Q: What does the starting design look like? It is a nanobody against a leucine rich repeat protein.

Target: MIPTDLYRYSPEQRQALADDPTTSPALLRQLAGDSLTWIKVSVASNPSTPEDVLCDLAHTGDTLLRLMIAENPSTPSDLLDELSLTDDPDILFALLTHPHTSDSLARSLGKRLHHIEQARG

Starting binder: QVQLQESGGGLVQPGGSLRLSCAASGSGIRIFIWGWYRQPPGKQREWVATIENNGIIYYADSVKGRFAISRDNAKNTVYLQMNDLKPEDTAVYYCNALAPRPLSWGQGTQVTVSS

Computed backbone of the complex, before any changes:
Amino acid sequence: MIPTDLYRYSPEQRQALADDPTTSPALLRQLAGDSLTWIKVSVASNPSTPEDVLCDLAHTGDTLLRLMIAENPSTPSDLLDELSLTDDPDILFALLTHPHTSDSLARSLGKRLHHIEQARG
Amino acid sequence: QVQLQESGGGLVQPGGSLRLSCAASGSGIRIFIWGWYRQPPGKQREWVATIENNGIIYYADSVKGRFAISRDNAKNTVYLQMNDLKPEDTAVYYCNALAPRPLSWGQGTQVTVSS
Repeated sequence: MIPTDLYRYSPEQRQALADDPTTSPALLRQLAGDSLTWIKVSVASNPSTPEDVLCDLAHTGDTLLRLMIAENPSTPSDLLDELSLTDDPDILFALLTHPHTSDSLARSLGKRLHHIEQARG
Repeated sequence: QVQLQESGGGLVQPGGSLRLSCAASGSGIRIFIWGWYRQPPGKQREWVATIENNGIIYYADSVKGRFAISRDNAKNTVYLQMNDLKPEDTAVYYCNALAPRPLSWGQGTQVTVSS
């Protein structure tokens, strides 16, 4: 029940753990609940973060976390499909260039980004 | 590639002030979260302050109340106003992005606080 005592670590130490691709999945799961946004950002960006943790972070609705997950090379294609339900051009552009984006999503994203650019100018 | 260039360091007496700047140059740069870090002599680089694009700011306990971080998005620049400087603030100061991803570290700027 009691997790690793992360509250005794400094923000720098917690970020170092969140950035380290060798940090255990259990510890990354704990760090995903950190009160500091930028530590959660580091977890969302970590290529070793478990898929369920990425899903949980995406479900918070935070746009920056969703952007980081869209740029994480380990994010699975079904989560990328979910993330594509937005008009945020930064997220859509990240998805367009992601190695796990499906062919059908990539075609849809190209058209949607072109339309967004036309509407803006 | 994106390059970071820190400036504004120098030698100052205890109680003095300095204003550091860090500019990002390169094509297609979008930095959502800036951070300032420092590396004291013989120690590892440590976090100092963070500013998010939405205005949320965090400080390390050791600098809270004395340092002020700010940003100018039009210039892709982050600033650190350092007041009431102490000898323990002596370090090479670095900036970096925390979001969307870390950039290559710049050379840093030396701050030396001595009587």

A: All structures and binding outcomes here are computed predictions, not measurements. Numbering runs sequentially along each chain, with no antibody scheme.

Binder I33, W47, T50, Y58 and L98 gather around W38 on a target helix. Framework W47 also meets target P11 and E12. In CDR1, R30 forms a salt bridge with target D90, and F32 rests on target L64 and L67. CDR2's E52 touches target T37, and CDR3's P100 touches target M68.

Q: What is the verdict on the first trial, binder mutations I33L/E52T/Y58I/L98W?

A: Predicted to be detrimental. Three of the replaced residues lie against target W38, and the variant has no reliable pose. Bulky tryptophan might crowd that patch, but no mutation can be singled out.

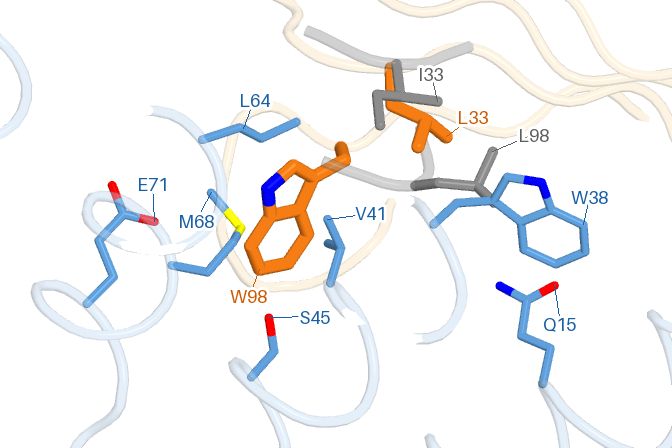
L98W and I33L are overlaid on the earlier pose near target W38, V41 and L64, with old side chains gray, new ones orange and target residues blue. The close-ups each come from a single predicted structure, whose polar contacts are dashed; only those that persist from model to model count as bonds in the text.

Q: Is binding worse or better with R30V/I33N/L98I/R101N?

A: Worse, by prediction. Valine cannot form the salt bridge to target D90, and asparagine puts a polar group where isoleucine meets target W38 and L64. Either could matter, though the variant's placement is uncertain.

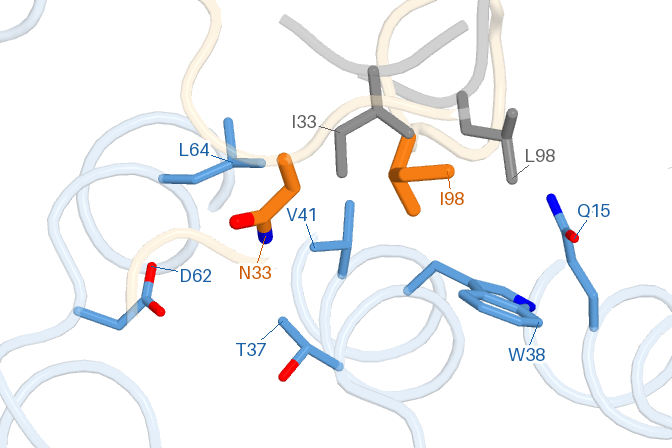
L98I and I33N are shown with target W38, V41 and L64.

Q: Would one expect E52V/R101K to bind less well than the start?

A: Yes, weaker binding is expected. Binder E52 originally touches target T37, while R101 has no lasting partner. With no dependable pose for the variant, the contacts leave the drop unexplained.

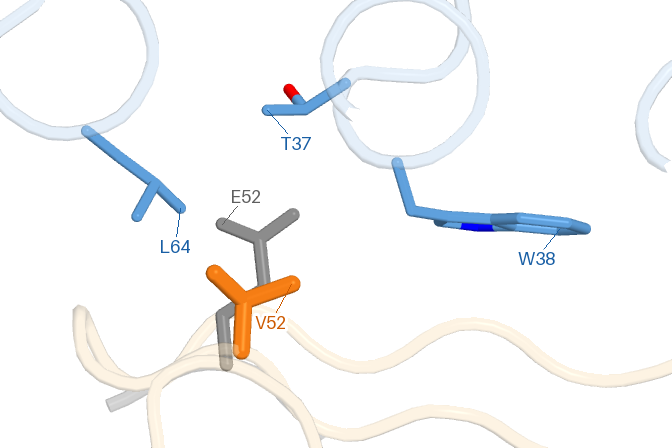
E52V is overlaid on the earlier pose beside target T37, W38 and L64.

Q: Would you call E52Y/R101G a stronger or weaker binder in the predictions?

A: Weaker, as modelled. A large ring replaces the glutamate beside target T37, and glycine may loosen CDR3. Both explanations are tentative, since no clear pose emerges.

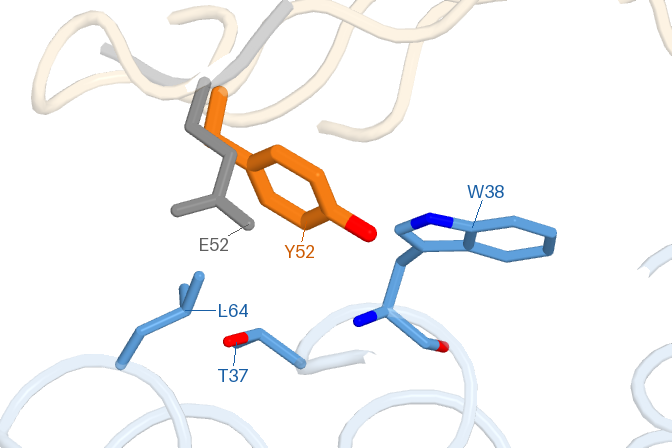
E52Y is overlaid on the earlier pose near target T37, W38 and L64.

Q: Does R30G/Y58F do anything to binding?

A: Yes, it weakens predicted binding. It removes the charge facing target D90 and the hydroxyl from the ring against target L36 and W38. The new contacts cannot be trusted, and the start remains the working design.

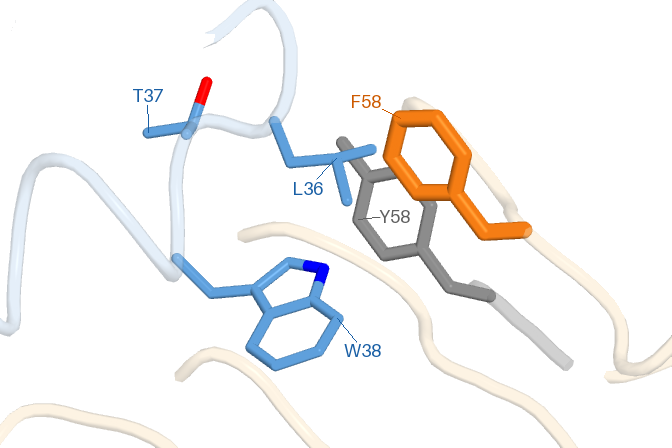
Y58F is shown with target L36, T37 and W38.

Q: I'm deciding whether to order I33L/Y58H. Does it bind better or worse?

A: Far better in the prediction, so it becomes the working design. Binder L33 keeps target W38 and L64 and adds V41, while H58 holds target L36 but leaves W38. Binder L98 also loses its packing on W38, and binder Y37 gains a hydrogen bond to target Q15. Leucine's shape may suit this hydrophobic patch, though neither mutation is isolated, and I33L also appears in the unfavorable first trial.

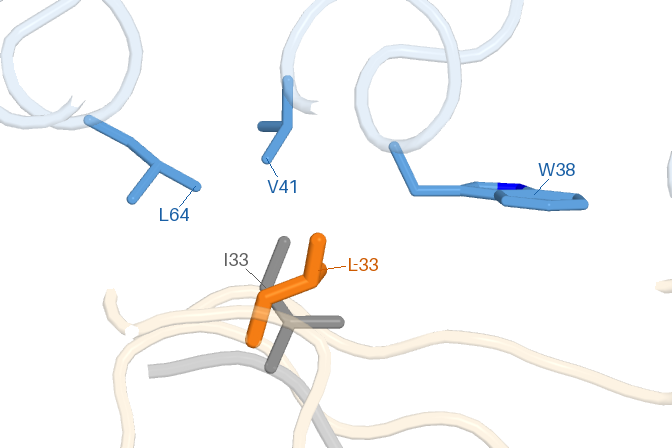
I33L is shown with target W38, V41 and L64.

Q: Verdict on A99L?

A: Strongly detrimental, by prediction. Alanine rests on target M68, whereas leucine finds no stable partner. Binder L33 loses target V41, and the hydrogen bond to target Q15 disappears, suggesting that extra bulk disturbs how this design sits.

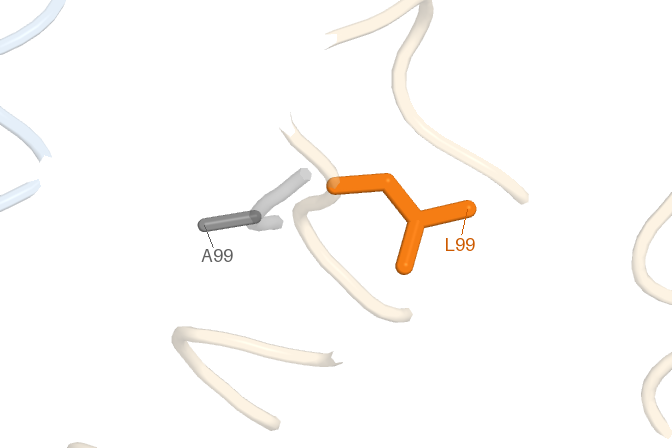
A99L is shown with the old binder overlaid on the new pose and no target residue close enough to draw.

Q: Is binding worse or better with F32L/R101H?

A: Predicted binding is far worse. In the working design, F32 touches target L64, L67 and D90, and R101 now makes a salt bridge to target D19 and a hydrogen bond to S42. The variant cannot be placed reliably. Losing either the aromatic ring or the long cation could be responsible.

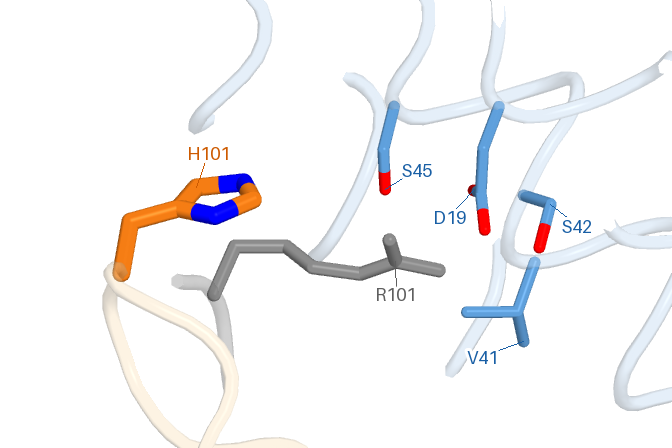
R101H is overlaid on the earlier pose near target D19, S42 and S45.

Q: Would one expect R30H/F32W to bind less well than the working design?

A: No, comparable binding is expected, and the pair is not kept. Binder H30 trades the salt bridge with target D90 for a hydrogen bond. Binder W32 adds contact with target T63 and D88 and its own hydrogen bond to D90. Gain and loss may cancel.

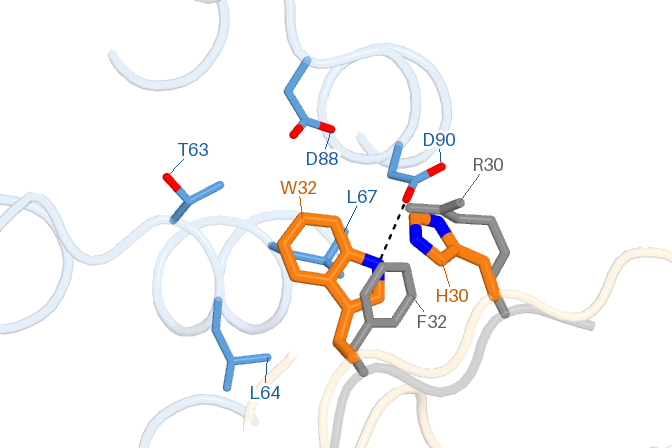
F32W and R30H are shown with target T63, L64, L67, D88 and D90.

Q: Is L33F predicted to make a stronger or weaker binder?

A: Much weaker, as modelled. Leucine fits among target W38, V41 and L64, but phenylalanine yields no convincing pose. Since this mutation stands alone, the likely lesson is that the space is too tight for a rigid ring.

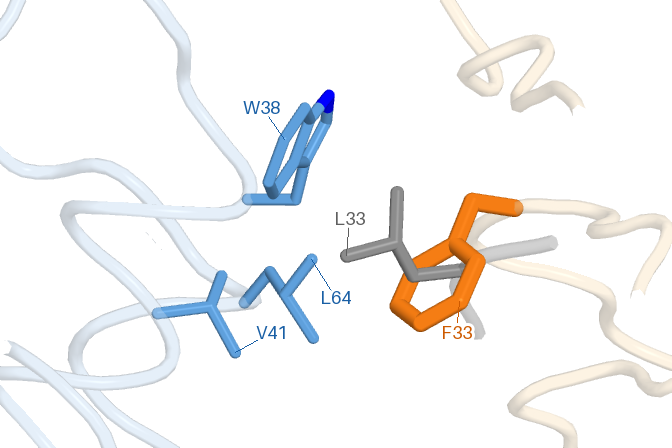
L33F is shown with target W38, V41 and L64.

Q: Does T50S/L103S affect binding at all?

A: Yes, it sharply weakens predicted binding. Without threonine's methyl group, binder S50 only grazes target W38, and position 103 loses a marginal contact with target D19. The hydrogen bond to target Q15 also goes. The missing methyl is a plausible cause, but it is not isolated.

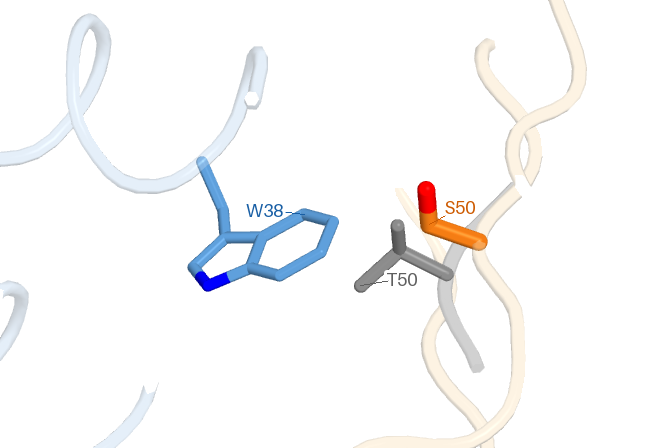
T50S is shown with target W38.

Q: Suppose I order I56K/H58D/L98I/P100A. Does it bind better or worse?

A: Better by prediction, and all four mutations enter the working design. The pose shifts. Binder K56 hydrogen-bonds to the backbone of target S35, where isoleucine has no steady contact, and D58 stays on target L36. Binder I98 settles against target W38, V41 and L64, replacing leucine's glancing contacts. A100 brushes target L67 and D90, where proline brushes E71. Binder L33 exchanges target W38 and V41 for T37, so the gain may reflect the whole rearrangement.

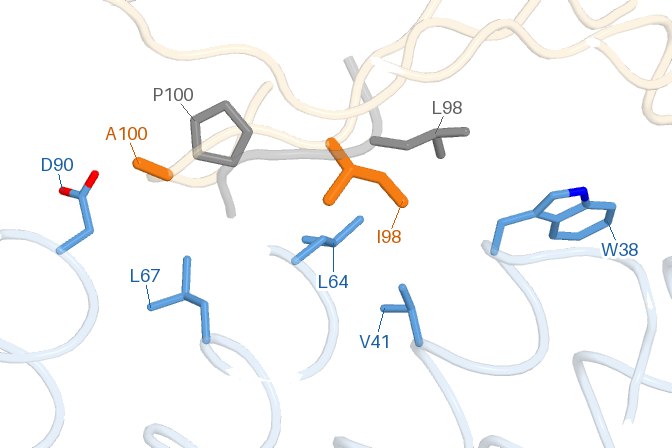
L98I and P100A are shown near target W38, V41, L64, L67 and D90, with the old binder overlaid on the new pose.

Q: Verdict on F32Y/P102Q?

A: Predicted to be beneficial, and both carry forward. Binder Y32 keeps the ring against target T63, L64 and L67 and adds a hydrogen bond to D90, whose carboxylate suits a hydroxyl donor. Binder L33 returns to target W38. Position 102 has no steady partner before or after, so tyrosine seems the likelier contributor, although removing proline could reshape CDR3.

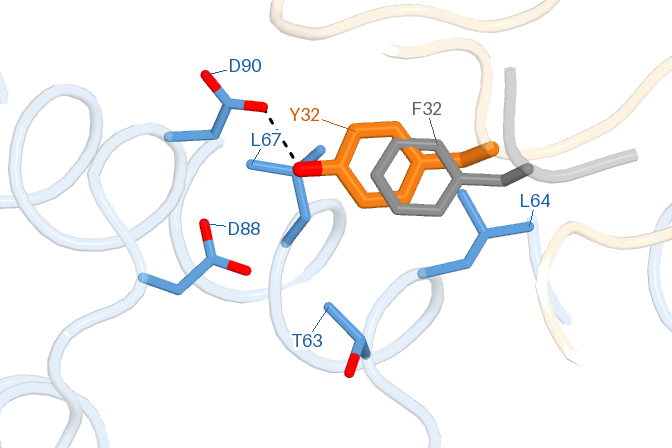
F32Y is shown with target T63, L64, L67 and D90.

Q: On this working design, is binding worse or better with A99L?

A: Better, as modelled, so it is kept. Neither side chain holds a target contact here, but binder Y37 gains packing on target W38. Alanine no longer has a contact with target M68 to lose, which may explain why the earlier penalty disappears. The benefit itself appears indirect.

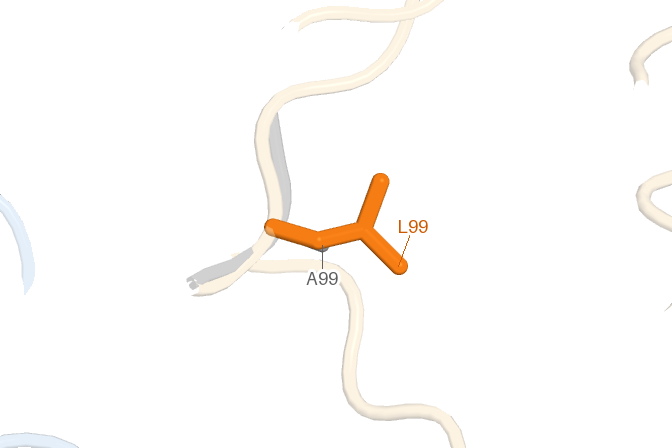
A99L is shown with no target residue close enough to draw.

Q: Is weaker binding expected from D58H/I98L?

A: Yes, weaker binding is predicted. Binder H58 keeps target L36 and hydrogen-bonds to the backbone of S35, while L98 adds target L64 to V41 and M68. However, binder K56 loses its bond to S35, binder Y37 leaves target W38, and binder E52 leaves target L64. Those losses may outweigh the local gains.

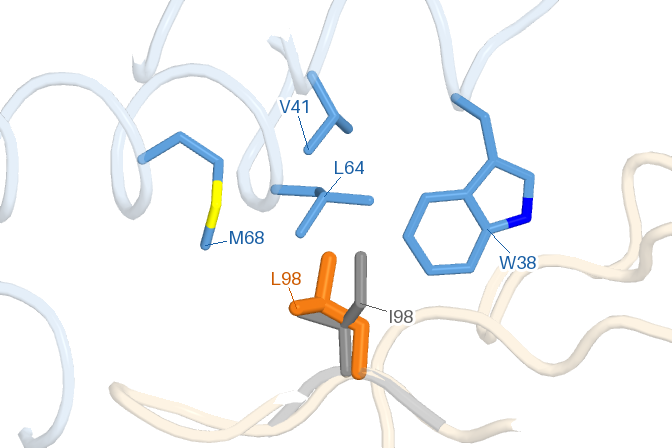
I98L is shown with target W38, V41, L64 and M68.

Q: Would you call D58Y/A100P stronger or weaker?

A: Weaker, by prediction. Binder Y58 adds target W38 and a hydrogen bond to T37, and P100 adds target L67 to D90. Yet the same contacts from binder Y37, E52 and K56 vanish again, suggesting that extra local contact comes at a cost elsewhere.

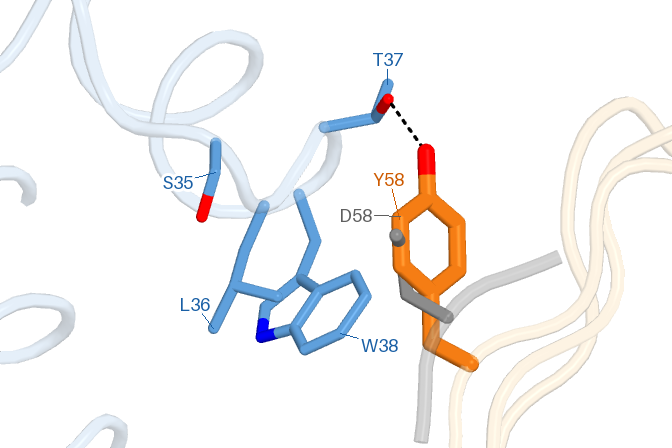
D58Y is shown with target S35, L36, T37 and W38.

Q: Does R30T/E52S do anything to binding?

A: Not really; it is predicted to be neutral and is not kept. Binder T30 gives up a salt bridge to target D88 and only skims D90. Binder S52 loses glutamate's hydrogen bond to target T37, but also removes a negative charge near target D62. Binder D58 picks up hydrogen bonds to T37, which may compensate.

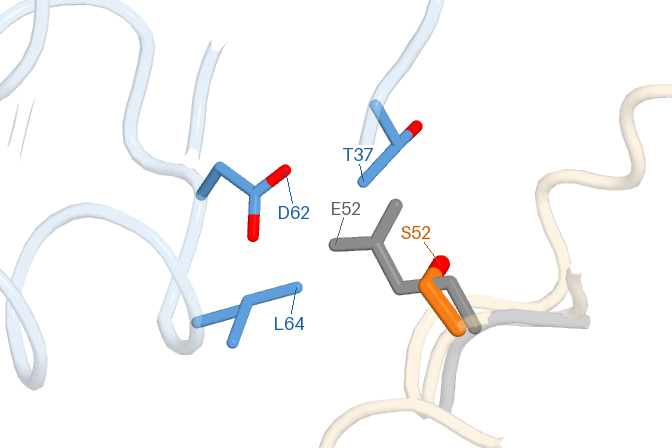
E52S is shown with target T37, D62 and L64.

Q: Which design comes out best overall?

A: The one carrying F32Y/I33L/I56K/Y58D/L98I/A99L/P100A/P102Q. It is predicted to bind far better than the start, with a confidently modelled interface.

Final binder: QVQLQESGGGLVQPGGSLRLSCAASGSGIRIYLWGWYRQPPGKQREWVATIENNGKIDYADSVKGRFAISRDNAKNTVYLQMNDLKPEDTAVYYCNAILARQLSWGQGTQVTVSS

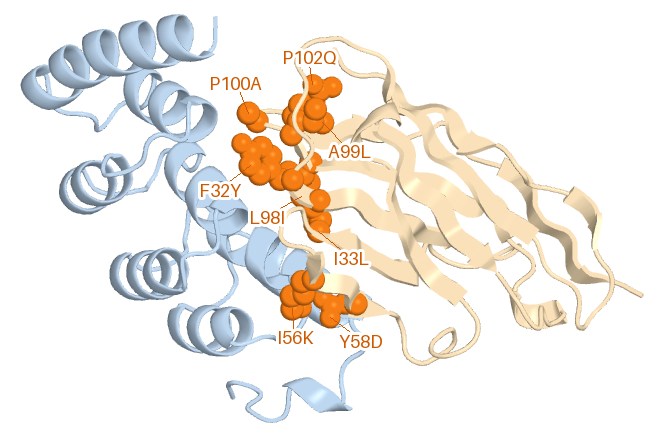
The final complex is shown with the target pale blue, the binder pale orange and side chains that differ from the start as orange spheres.

Q: What does this target want from a binder?

A: The predictions favor well-fitted hydrophobic cover for target W38, V41, L64 and M68. Binder L33, Y37, W47 and T50 surround W38, while I98 covers V41 and M68. At binder position 32 they favor an aromatic ring that lies on target L64 and L67 and donates a hydrogen bond to D90. By the target's S35 and L36 loop, they favor binder K56 and D58, in company with I98 and A100. The salt bridge from binder R30 appears replaceable when other contacts compensate.

They disfavor phenylalanine at binder position 33, the pairs T50S/L103S and F32L/R101H, and the tested pairs that put a ring back at 58. Leucine at 99 is favored only in the later, shifted design, so a mutation is worth judging again whenever the pose changes.